# Side-chain swaps in an antibody against an MbtH domain protein

The starting design is an antibody Fv that sits across the strands and loops of a bacterial MbtH domain protein. Nothing here has been tested at the bench: structures and binding outcomes alike are computed.

Target sequence: MDELVQRLSEGKHPVEVGLRPEKTVTAFKESIDRGYVYIKFTQTRGGTELGVQLDEKACNFQTTNFEQATGTAHIEGDLTLNYVKVRCIADINLPTLTGEGNLEPVTEVTVA

Starting design: VH: QVQLVQSGAEVKKPGASVKVSCKGSGYTFDDHNIHWVRQAPGQRLEWIGEILPSSGETKYNQKFKGRVTLTVDISASTAYMELSSLRSEDTAVYYCARQENNFGGLIWGQGTLVTVSS VL: DVVMTQSPLSLPVTPGEPASISCRSSQSFDSPAERGYFNWYLQKPGQSPQLLIYGYSYQASGVPDRFSGSGSGTDFTLKISRVEAEDVGVYYCMQSLQYPPTFGQGTKVEIK

Modelled complex:
């Protein structure tokens, strides 16, 4: 299995929301509403920014206040990194647009 | 900063082979695909292939029909493209490029001119 | 192979005026995740290509905010809100949704 995928799948890692040109809670909300967000793993050399297709049923915004920029957004979604299908899981603190996240490899069953 | 530095210009005769190097710096070399793309005079940019350094896994454009080989030397943070059975239409600038993220943003080297003439 | 068709192929512009470049794909980008495989590059005279827009609408690092991207399905657009002299060069769209990745023909932008 790819070494970067394995590394990001072990434990929790610092992340931030990937937004350009400005990192704002409004822009983050808009990306959530589109169903697609960028999450950057900041401890890799040069950073690893990933586009994540959100799984709306797995996301949780019960403690999220987008207008006051408070609380935590829980996001989950799918992507392919270095030929490996993975799930990205992240909790984002709205005041800072940073948090923790990890990957989980998704193995397709080709036998049985 | 991410930087890719390629080997110098080459002049080759038809039927020969050329091997272009691409040294990466400013990032973890193993973590990112290296792509190869060429630009012949008056032609579109043409993707040649890609290699993931950590595994050596490659993907090739079928147009090159097995004439291209991509390799890496991880200890030297260097990727190589070897193109064999050269023809005059292979005259082009050859670029290496590092994939930025899972959706393909590329950071390009300076290019290597390969001239094939009889 | 997926064919990327740019229009126009030559675009003379007056500094300070807007410019627009279209790219049509023979393959549809039907989801937000699929549109993440669409990028724009600028090749200035004598230079290698540089990334302008990734994920069809996100500005690359260091790219001025006068550049914007949009699109869906088969049709994508790069806009320059106010052209500057430094914007001259050849603009390329690129898809990496399907192998092999392919580029448009290029649009040469020059000052008239």
């Amino acid at each position: 299995m790819d070494e970067l995928v394995q590394r990001l799948s072990e434990g929790k890692h610092p992340v931030e929301v990937g937004l350009r040109p400005e990192k704002t809670v409004t822009a983050f909300k808009e990306s959530i509403d589109r169903g697609y967000v960028y999450i950057k793993f900041t401890q890799t050399r040069g950073g690893t920014e990933l586009g994540v297709q959100l799984d709306e049923k797995a996301c949780n915004f019960q403690t999220t206040n987008f207008e006051q920029a408070t609380g935590t957004a829980h996001i989950e979604g799918d992507l392919t990194l270095n030929y490996v299908k993975v799930r990205c899981i992240a909790d984002i603190n709205l005041p800072t647009l940073t948090g923790e996240g990890n990957l989980e490899p998704v193995t397709e069953v080709t036998v049985a | 900063q991410v930087q890719l530095v390629q080997s110098g210009a080459e002049v080759k005769k038809p039927g020969a082979s050329v091997k272009v190097s691409c040294k990466g710096s400013g990032y973890t070399f193993d973590d990112h695909n290296i792509h190869w793309v060429r630009q012949a005079p008056g032609q579109r940019l043409e993707w040649i292939g890609e290699i993931l350094p950590s595994s050596g896994e490659t993907k090739y454009n079928q147009k090159f029909k097995g004439r291209v080989t991509l390799t890496v030397d991880i200890s030297a943070s260097t990727a190589y493209m070897e193109l064999s059975s050269l023809r005059s239409e292979d005259t082009a600038v050859y670029y290496c490029a590092r994939q930025e993220n899972n959706f393909g943003g590329l950071i390009w080297g300076q290019g290597t001119l390969v001239t094939v003439s009889s | 192979d997926v064919v990327m068709t740019q229009s126009p192929l030559s675009l003379p512009v007056t500094p300070g005026e807007p410019a627009s470049i279209s790219c049509r794909s023979s393959q549809s980008f039907d989801s937000p995740a699929e549109r993440g495989y669409f990028n724009w590059y600028l090749q200035k005279p004598g230079q290698s290509p540089q990334l302008l827009i990734y994920g069809y609408s996100y500005q690359a690092s260091g790219v001025p905010d006068r550049f914007s991207g949009s699109g869906s399905g088969t049709d994508f657009t790069l806009k320059i809100s106010r052209v500057e002299a430094e914007d001259v060069g050849v603009y390329y769209c690129m898809q990496s949704l399907q192998y092999p990745p392919t580029f448009g023909q290029g649009t040469k932008v020059e000052i008239k």

Residues are numbered sequentially along each chain, not by an antibody scheme.

Heavy-chain CDR-H1 and CDR-H2 gather around the target loop carrying Asn82 and Tyr83, while heavy-chain Asp31 forms a salt bridge with Arg7 in a target helix. CDR-H3 lies against the strands at target Gly51 and Leu79. The light chain covers target Tyr36, Tyr38 and their polar neighbours.

## Design 1: heavy-chain p.Tyr27Ala

Tyr27 in CDR-H1 uses its backbone to hydrogen-bond with target Arg45. With alanine here, predicted binding is about level with the start, which remains the working design.

Ala27 only grazes target Arg45. Neither the ring nor that hydrogen bond seems to contribute much.

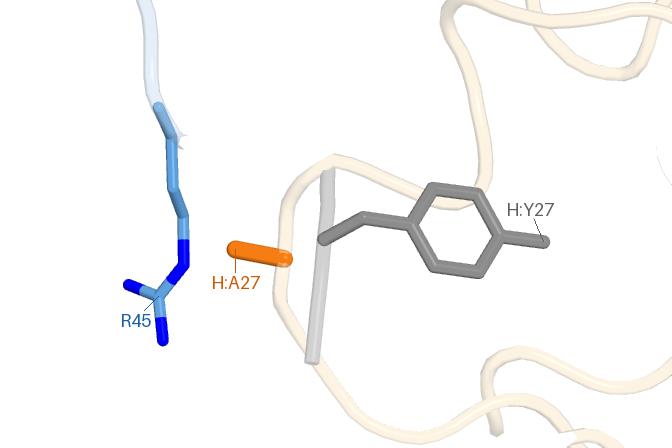
Heavy-chain p.Tyr27Ala near target Arg45, with the old binder overlaid on the new pose, the old side chain gray, the new one orange and the target blue. The close-ups each come from a single predicted structure, whose polar contacts are dashed; the discussion ignores those that don't recur across predictions.

## Design 2: heavy-chain p.Asn102Met

Asn102 in CDR-H3 hydrogen-bonds to the backbone of target Gly51 and rests against target Leu79. Methionine appears to impair modelled binding severely.

The variant cannot be placed reliably on the target. A likely reason is that asparagine's short amide can pair with a strand's backbone, which a long, nonpolar side chain cannot do.

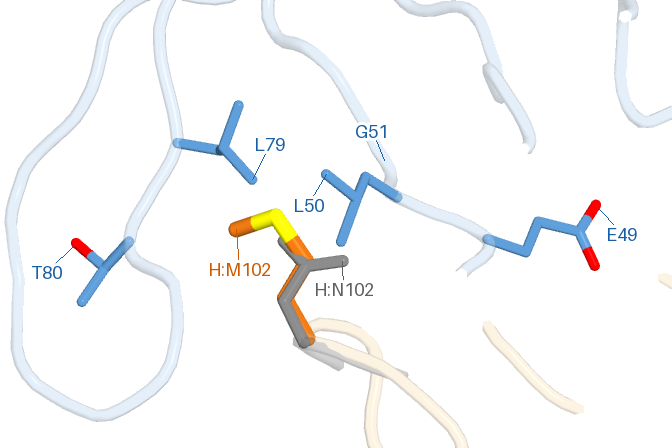
Heavy-chain p.Asn102Met, overlaid on the earlier pose, near target Glu49, Gly51 and Leu79.

## Design 3: heavy-chain p.Asn33Glu

Asn33 in CDR-H1 hydrogen-bonds to target Tyr83. Should the binder carry glutamate here, its affinity is expected to fall sharply.

No dependable complex emerges. Heavy-chain Glu50 and Glu57 already border that tyrosine, so another negative charge may be hard to accommodate.

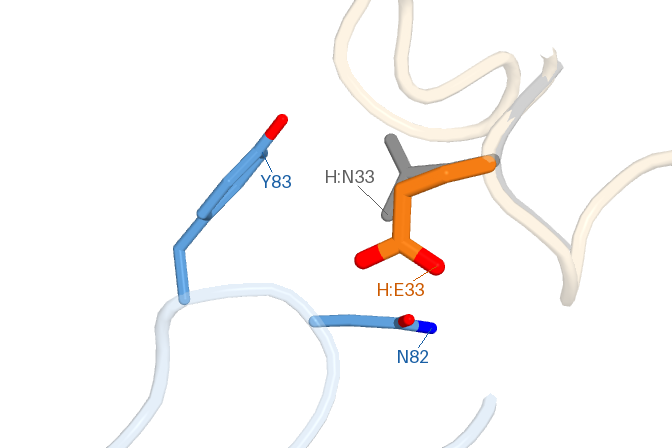
Heavy-chain p.Asn33Glu, overlaid on the earlier pose, beside target Asn82 and Tyr83.

## Design 4: light-chain p.Tyr99Leu

Tyr99 in CDR-L3 makes only glancing contact with target Tyr83. Leucine puts predicted binding far below that of the working design.

The binder's placement becomes uncertain, and so faint a contact does not explain the loss. The ring may support the neighbouring binding loops.

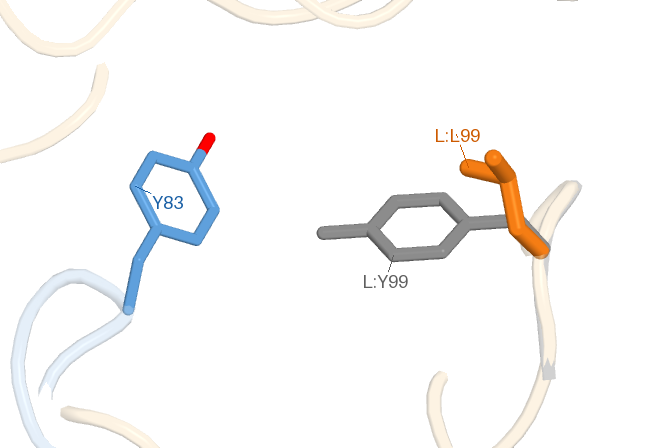
Light-chain p.Tyr99Leu, overlaid on the earlier pose, near target Tyr83.

## Design 5: heavy-chain p.Asn33Asp

This swap replaces Asn33, a hydrogen-bond partner of target Tyr83, with an acid of nearly the same shape. It appears to weaken computed binding greatly.

The bound arrangement is unresolved. Since aspartate and glutamate both fare badly, charge is a likelier cause than length.

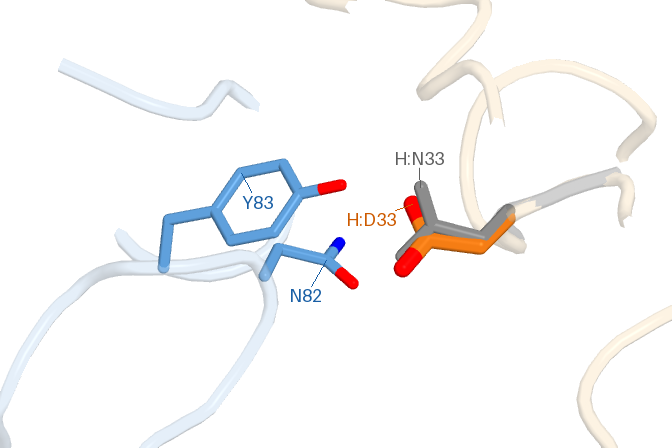
Heavy-chain p.Asn33Asp, overlaid on the earlier pose, beside target Asn82 and Tyr83.

## Design 6: heavy-chain p.Lys59Ile

Lys59 in CDR-H2 lies against target Tyr83. If isoleucine takes its place, affinity is predicted to drop steeply.

There is no trustworthy structure to inspect. Lysine's flexible chain may follow the ring better than a branched one, and its charge may offset nearby heavy-chain acids.

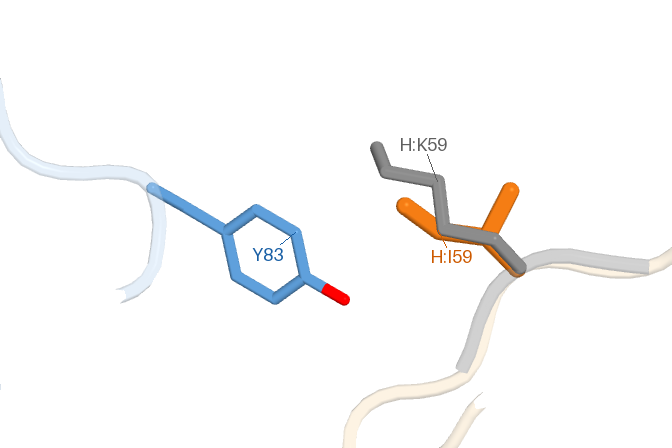
Heavy-chain p.Lys59Ile, overlaid on the earlier pose, beside target Tyr83.

## Design 7: heavy-chain p.Asp30Thr

Asp30 in CDR-H1 sits close to Glu3 in a target helix. With threonine, predicted binding is far stronger, and this becomes the working design.

Thr30 hardly meets target Glu3. The gain probably comes from removing repulsion between negative charges, which requires no new bond.

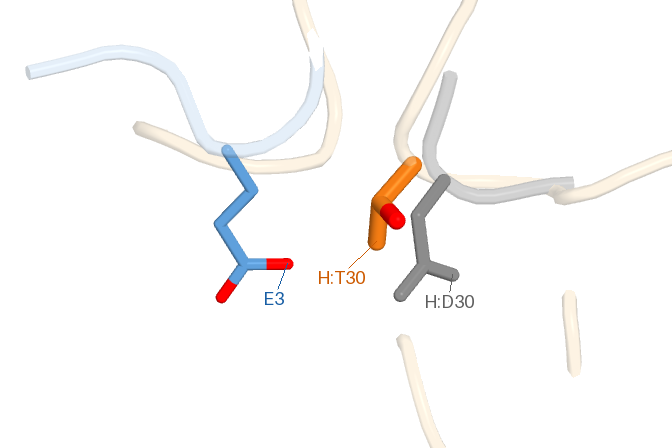
Heavy-chain p.Asp30Thr near target Glu3.

## Design 8: heavy-chain p.Leu52Val

Leu52 in CDR-H2 nestles against target Asn82 and Tyr83. Valine appears to cut modelled binding sharply, so leucine stays.

Val52 still meets target Tyr83 but no longer Asn82, suggesting that it is too short to cover the loop. Heavy-chain Phe103 picks up contact with target Tyr36 and Gly51, apparently without compensating.

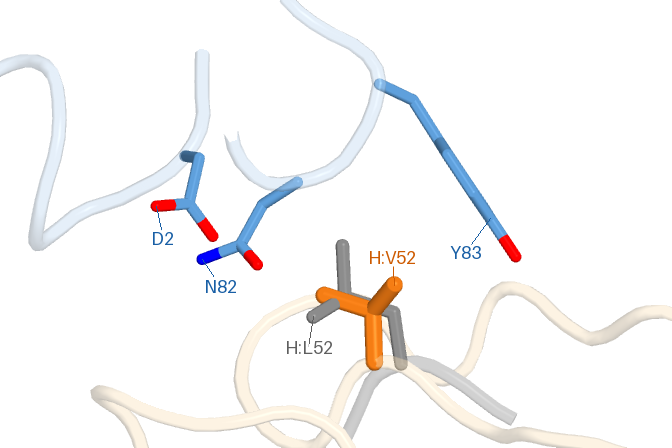
Heavy-chain p.Leu52Val with target Asp2, Asn82 and Tyr83.

## Design 9: heavy-chain p.Asn102Phe

Asn102 bonds to the backbone of target Gly51 and touches target Leu79. Should phenylalanine replace it, expected affinity falls far below that of the working design.

As with methionine, no convincing binding mode is found. Both results suggest that hydrophobic bulk cannot substitute for a small polar group at this strand.

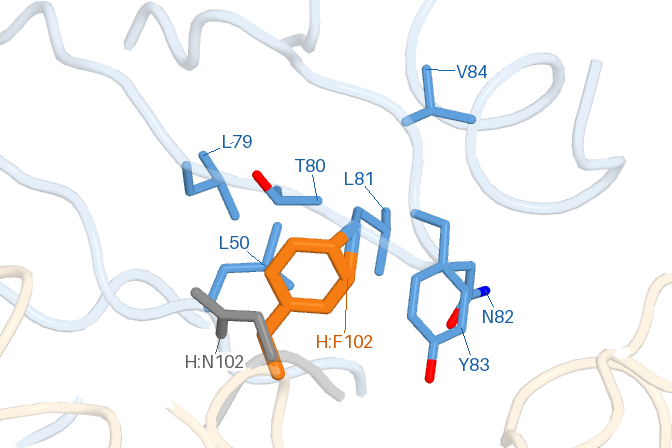
Heavy-chain p.Asn102Phe near target Leu50, Leu79, Leu81 and Tyr83.

## Design 10: heavy-chain p.Asn33Ile

Here Asn33, with its hydrogen bond to target Tyr83, gives way to a branched hydrocarbon. Predicted binding is up by a large margin, and the swap joins p.Asp30Thr in the working design.

Ile33 presses against target Tyr83. Taken with the two acids, this suggests that the hydrogen bond is dispensable and that the site prefers nonpolar contact with the ring.

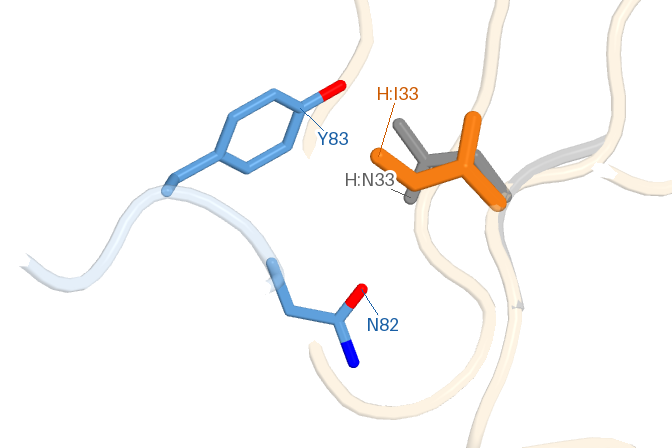
Heavy-chain p.Asn33Ile beside target Asn82 and Tyr83.

## Design 11: heavy-chain p.Asn101Gly

Asn101 in CDR-H3 just brushes target Glu49. Glycine appears to improve computed binding and is carried forward.

Gly101 skims target Thr48, Glu49, Leu50 and Leu81, while heavy-chain Glu100 gains a hydrogen bond to the backbone of target Glu49. Glycine's small size and flexibility may let the loop settle closer to the strand.

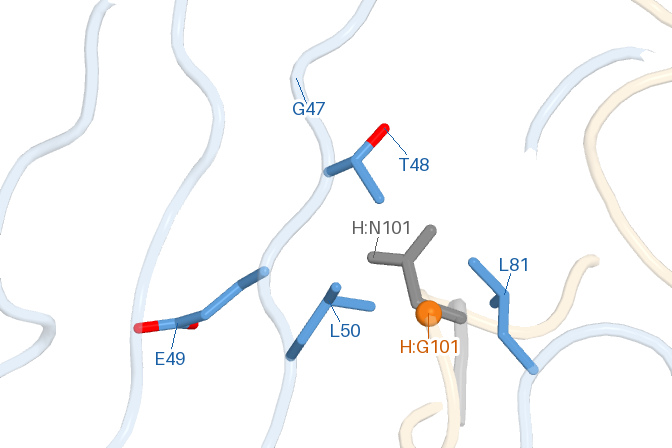
Heavy-chain p.Asn101Gly with target Thr48, Glu49, Leu50 and Leu81.

## Design 12: light-chain p.Tyr54Arg

Framework residue Tyr54 leans on target Tyr38 and Glu49, hydrogen-bonding to the latter. Should the binder carry arginine, its predicted affinity holds roughly steady, so the working design keeps tyrosine.

Arg54 forms a salt bridge with target Glu49. Light-chain Pro32 now touches target Arg34 and light-chain Tyr58 hydrogen-bonds to target Ser31, but heavy-chain Phe103 loses contact with target Glu49. The gains and losses plausibly cancel.

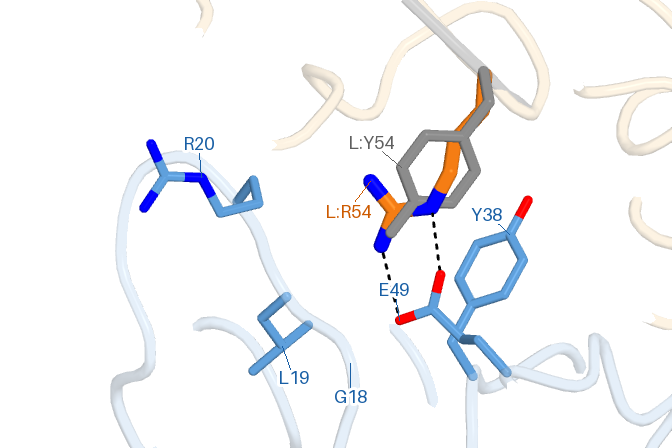
Light-chain p.Tyr54Arg with target Arg20, Tyr38 and Glu49.

## Design 13: heavy-chain p.Glu100Val

Glu100 in CDR-H3 hydrogen-bonds to the backbone of target Glu49. Valine leaves predicted binding essentially flat and is not kept.

Val100 makes no lasting contact with the target. The lost bond therefore seems to be worth little, which cautions against crediting it for the benefit of heavy-chain Gly101.

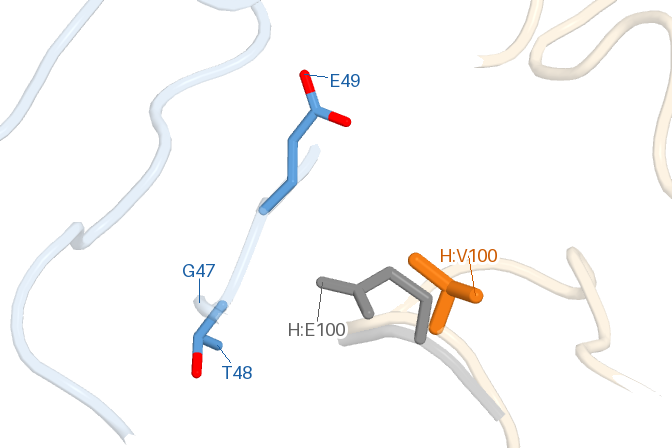
Heavy-chain p.Glu100Val near target Gly47, Thr48 and Glu49.

## Design 14: light-chain p.Tyr58Val

Tyr58 in CDR-L2 contacts target Leu19 and Tyr38 and hydrogen-bonds to target Arg34. Valine appears to have little effect on modelled binding, and the working design is unchanged.

Val58 sits against target Arg20 and Tyr38. Modest nonpolar contact may be all this position needs.

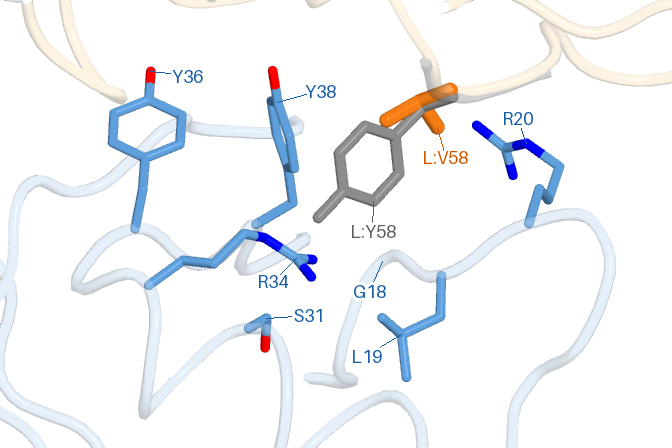
Light-chain p.Tyr58Val with target Leu19, Arg20, Arg34 and Tyr38.

## Design 15: heavy-chain p.Glu57Thr

Glu57 in CDR-H2 flanks target Tyr83. If threonine stands here, affinity is expected to stay about the same, so glutamate remains.

Thr57 also lies against the tyrosine, suggesting that this contact needs neither charge nor a long side chain.

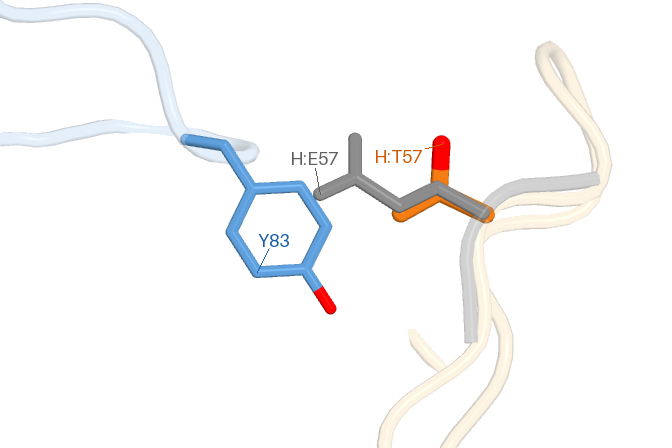
Heavy-chain p.Glu57Thr beside target Tyr83.

## Design 16: heavy-chain p.Leu52Tyr

Leu52 covers target Asn82 and Tyr83. With tyrosine, predicted binding is down relative to the working design, and the swap is dropped.

Tyr52 keeps those contacts and hydrogen-bonds to target Asp2 and Asn82, while heavy-chain Ser54 loses its bond to Asp2. The added contacts do not explain the decline, though the ring may crowd its neighbour. With valine apparently too short, leucine looks well sized.

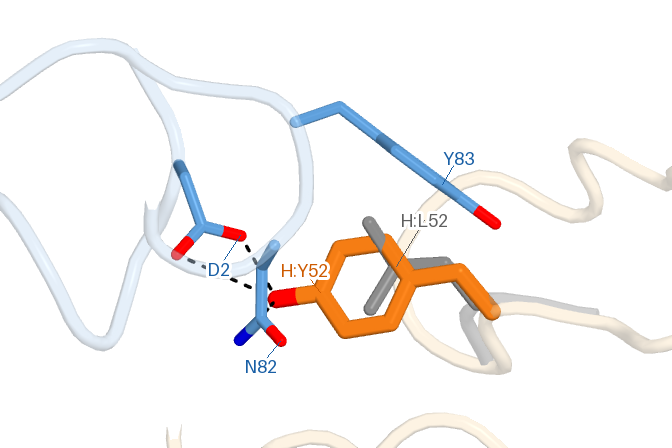
Heavy-chain p.Leu52Tyr with target Asp2, Asn82 and Tyr83.

## The final design

The best design of the series carries heavy-chain p.Asp30Thr/p.Asn33Ile/p.Asn101Gly and an unchanged light chain. It is predicted to bind far better than the start, and its interface is modelled with confidence.

Final sequence: VH: QVQLVQSGAEVKKPGASVKVSCKGSGYTFTDHIIHWVRQAPGQRLEWIGEILPSSGETKYNQKFKGRVTLTVDISASTAYMELSSLRSEDTAVYYCARQEGNFGGLIWGQGTLVTVSS VL: DVVMTQSPLSLPVTPGEPASISCRSSQSFDSPAERGYFNWYLQKPGQSPQLLIYGYSYQASGVPDRFSGSGSGTDFTLKISRVEAEDVGVYYCMQSLQYPPTFGQGTKVEIK

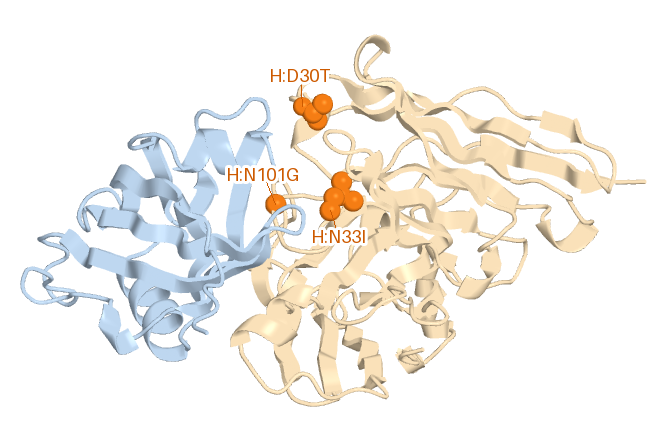
The whole final complex, with the target pale blue, the binder pale orange and the side chains that differ from the start as orange spheres.

## What this target wants from a binder

The predictions favor a snug enclosure around target Asn82 and Tyr83. On the heavy chain, that means nonpolar isoleucine at 33, mid-sized leucine at 52 and lysine at 59, with light-chain Tyr99 retained nearby. Along the target strands, they favor heavy-chain Asn102 for its backbone hydrogen bond, next to glycine at 101. Near target Glu3, they prefer neutral threonine at heavy-chain 30.

Heavy-chain 27, 57 and 100 and light-chain 54 and 58 each tolerate the one swap tried. Heavy-chain Asp31 and Glu50 keep their polar contacts in the final design, but their importance is untested.

The predictions argue against acids at heavy-chain 30 and 33, large hydrophobic residues at heavy-chain 102, and shrinking or enlarging heavy-chain Leu52.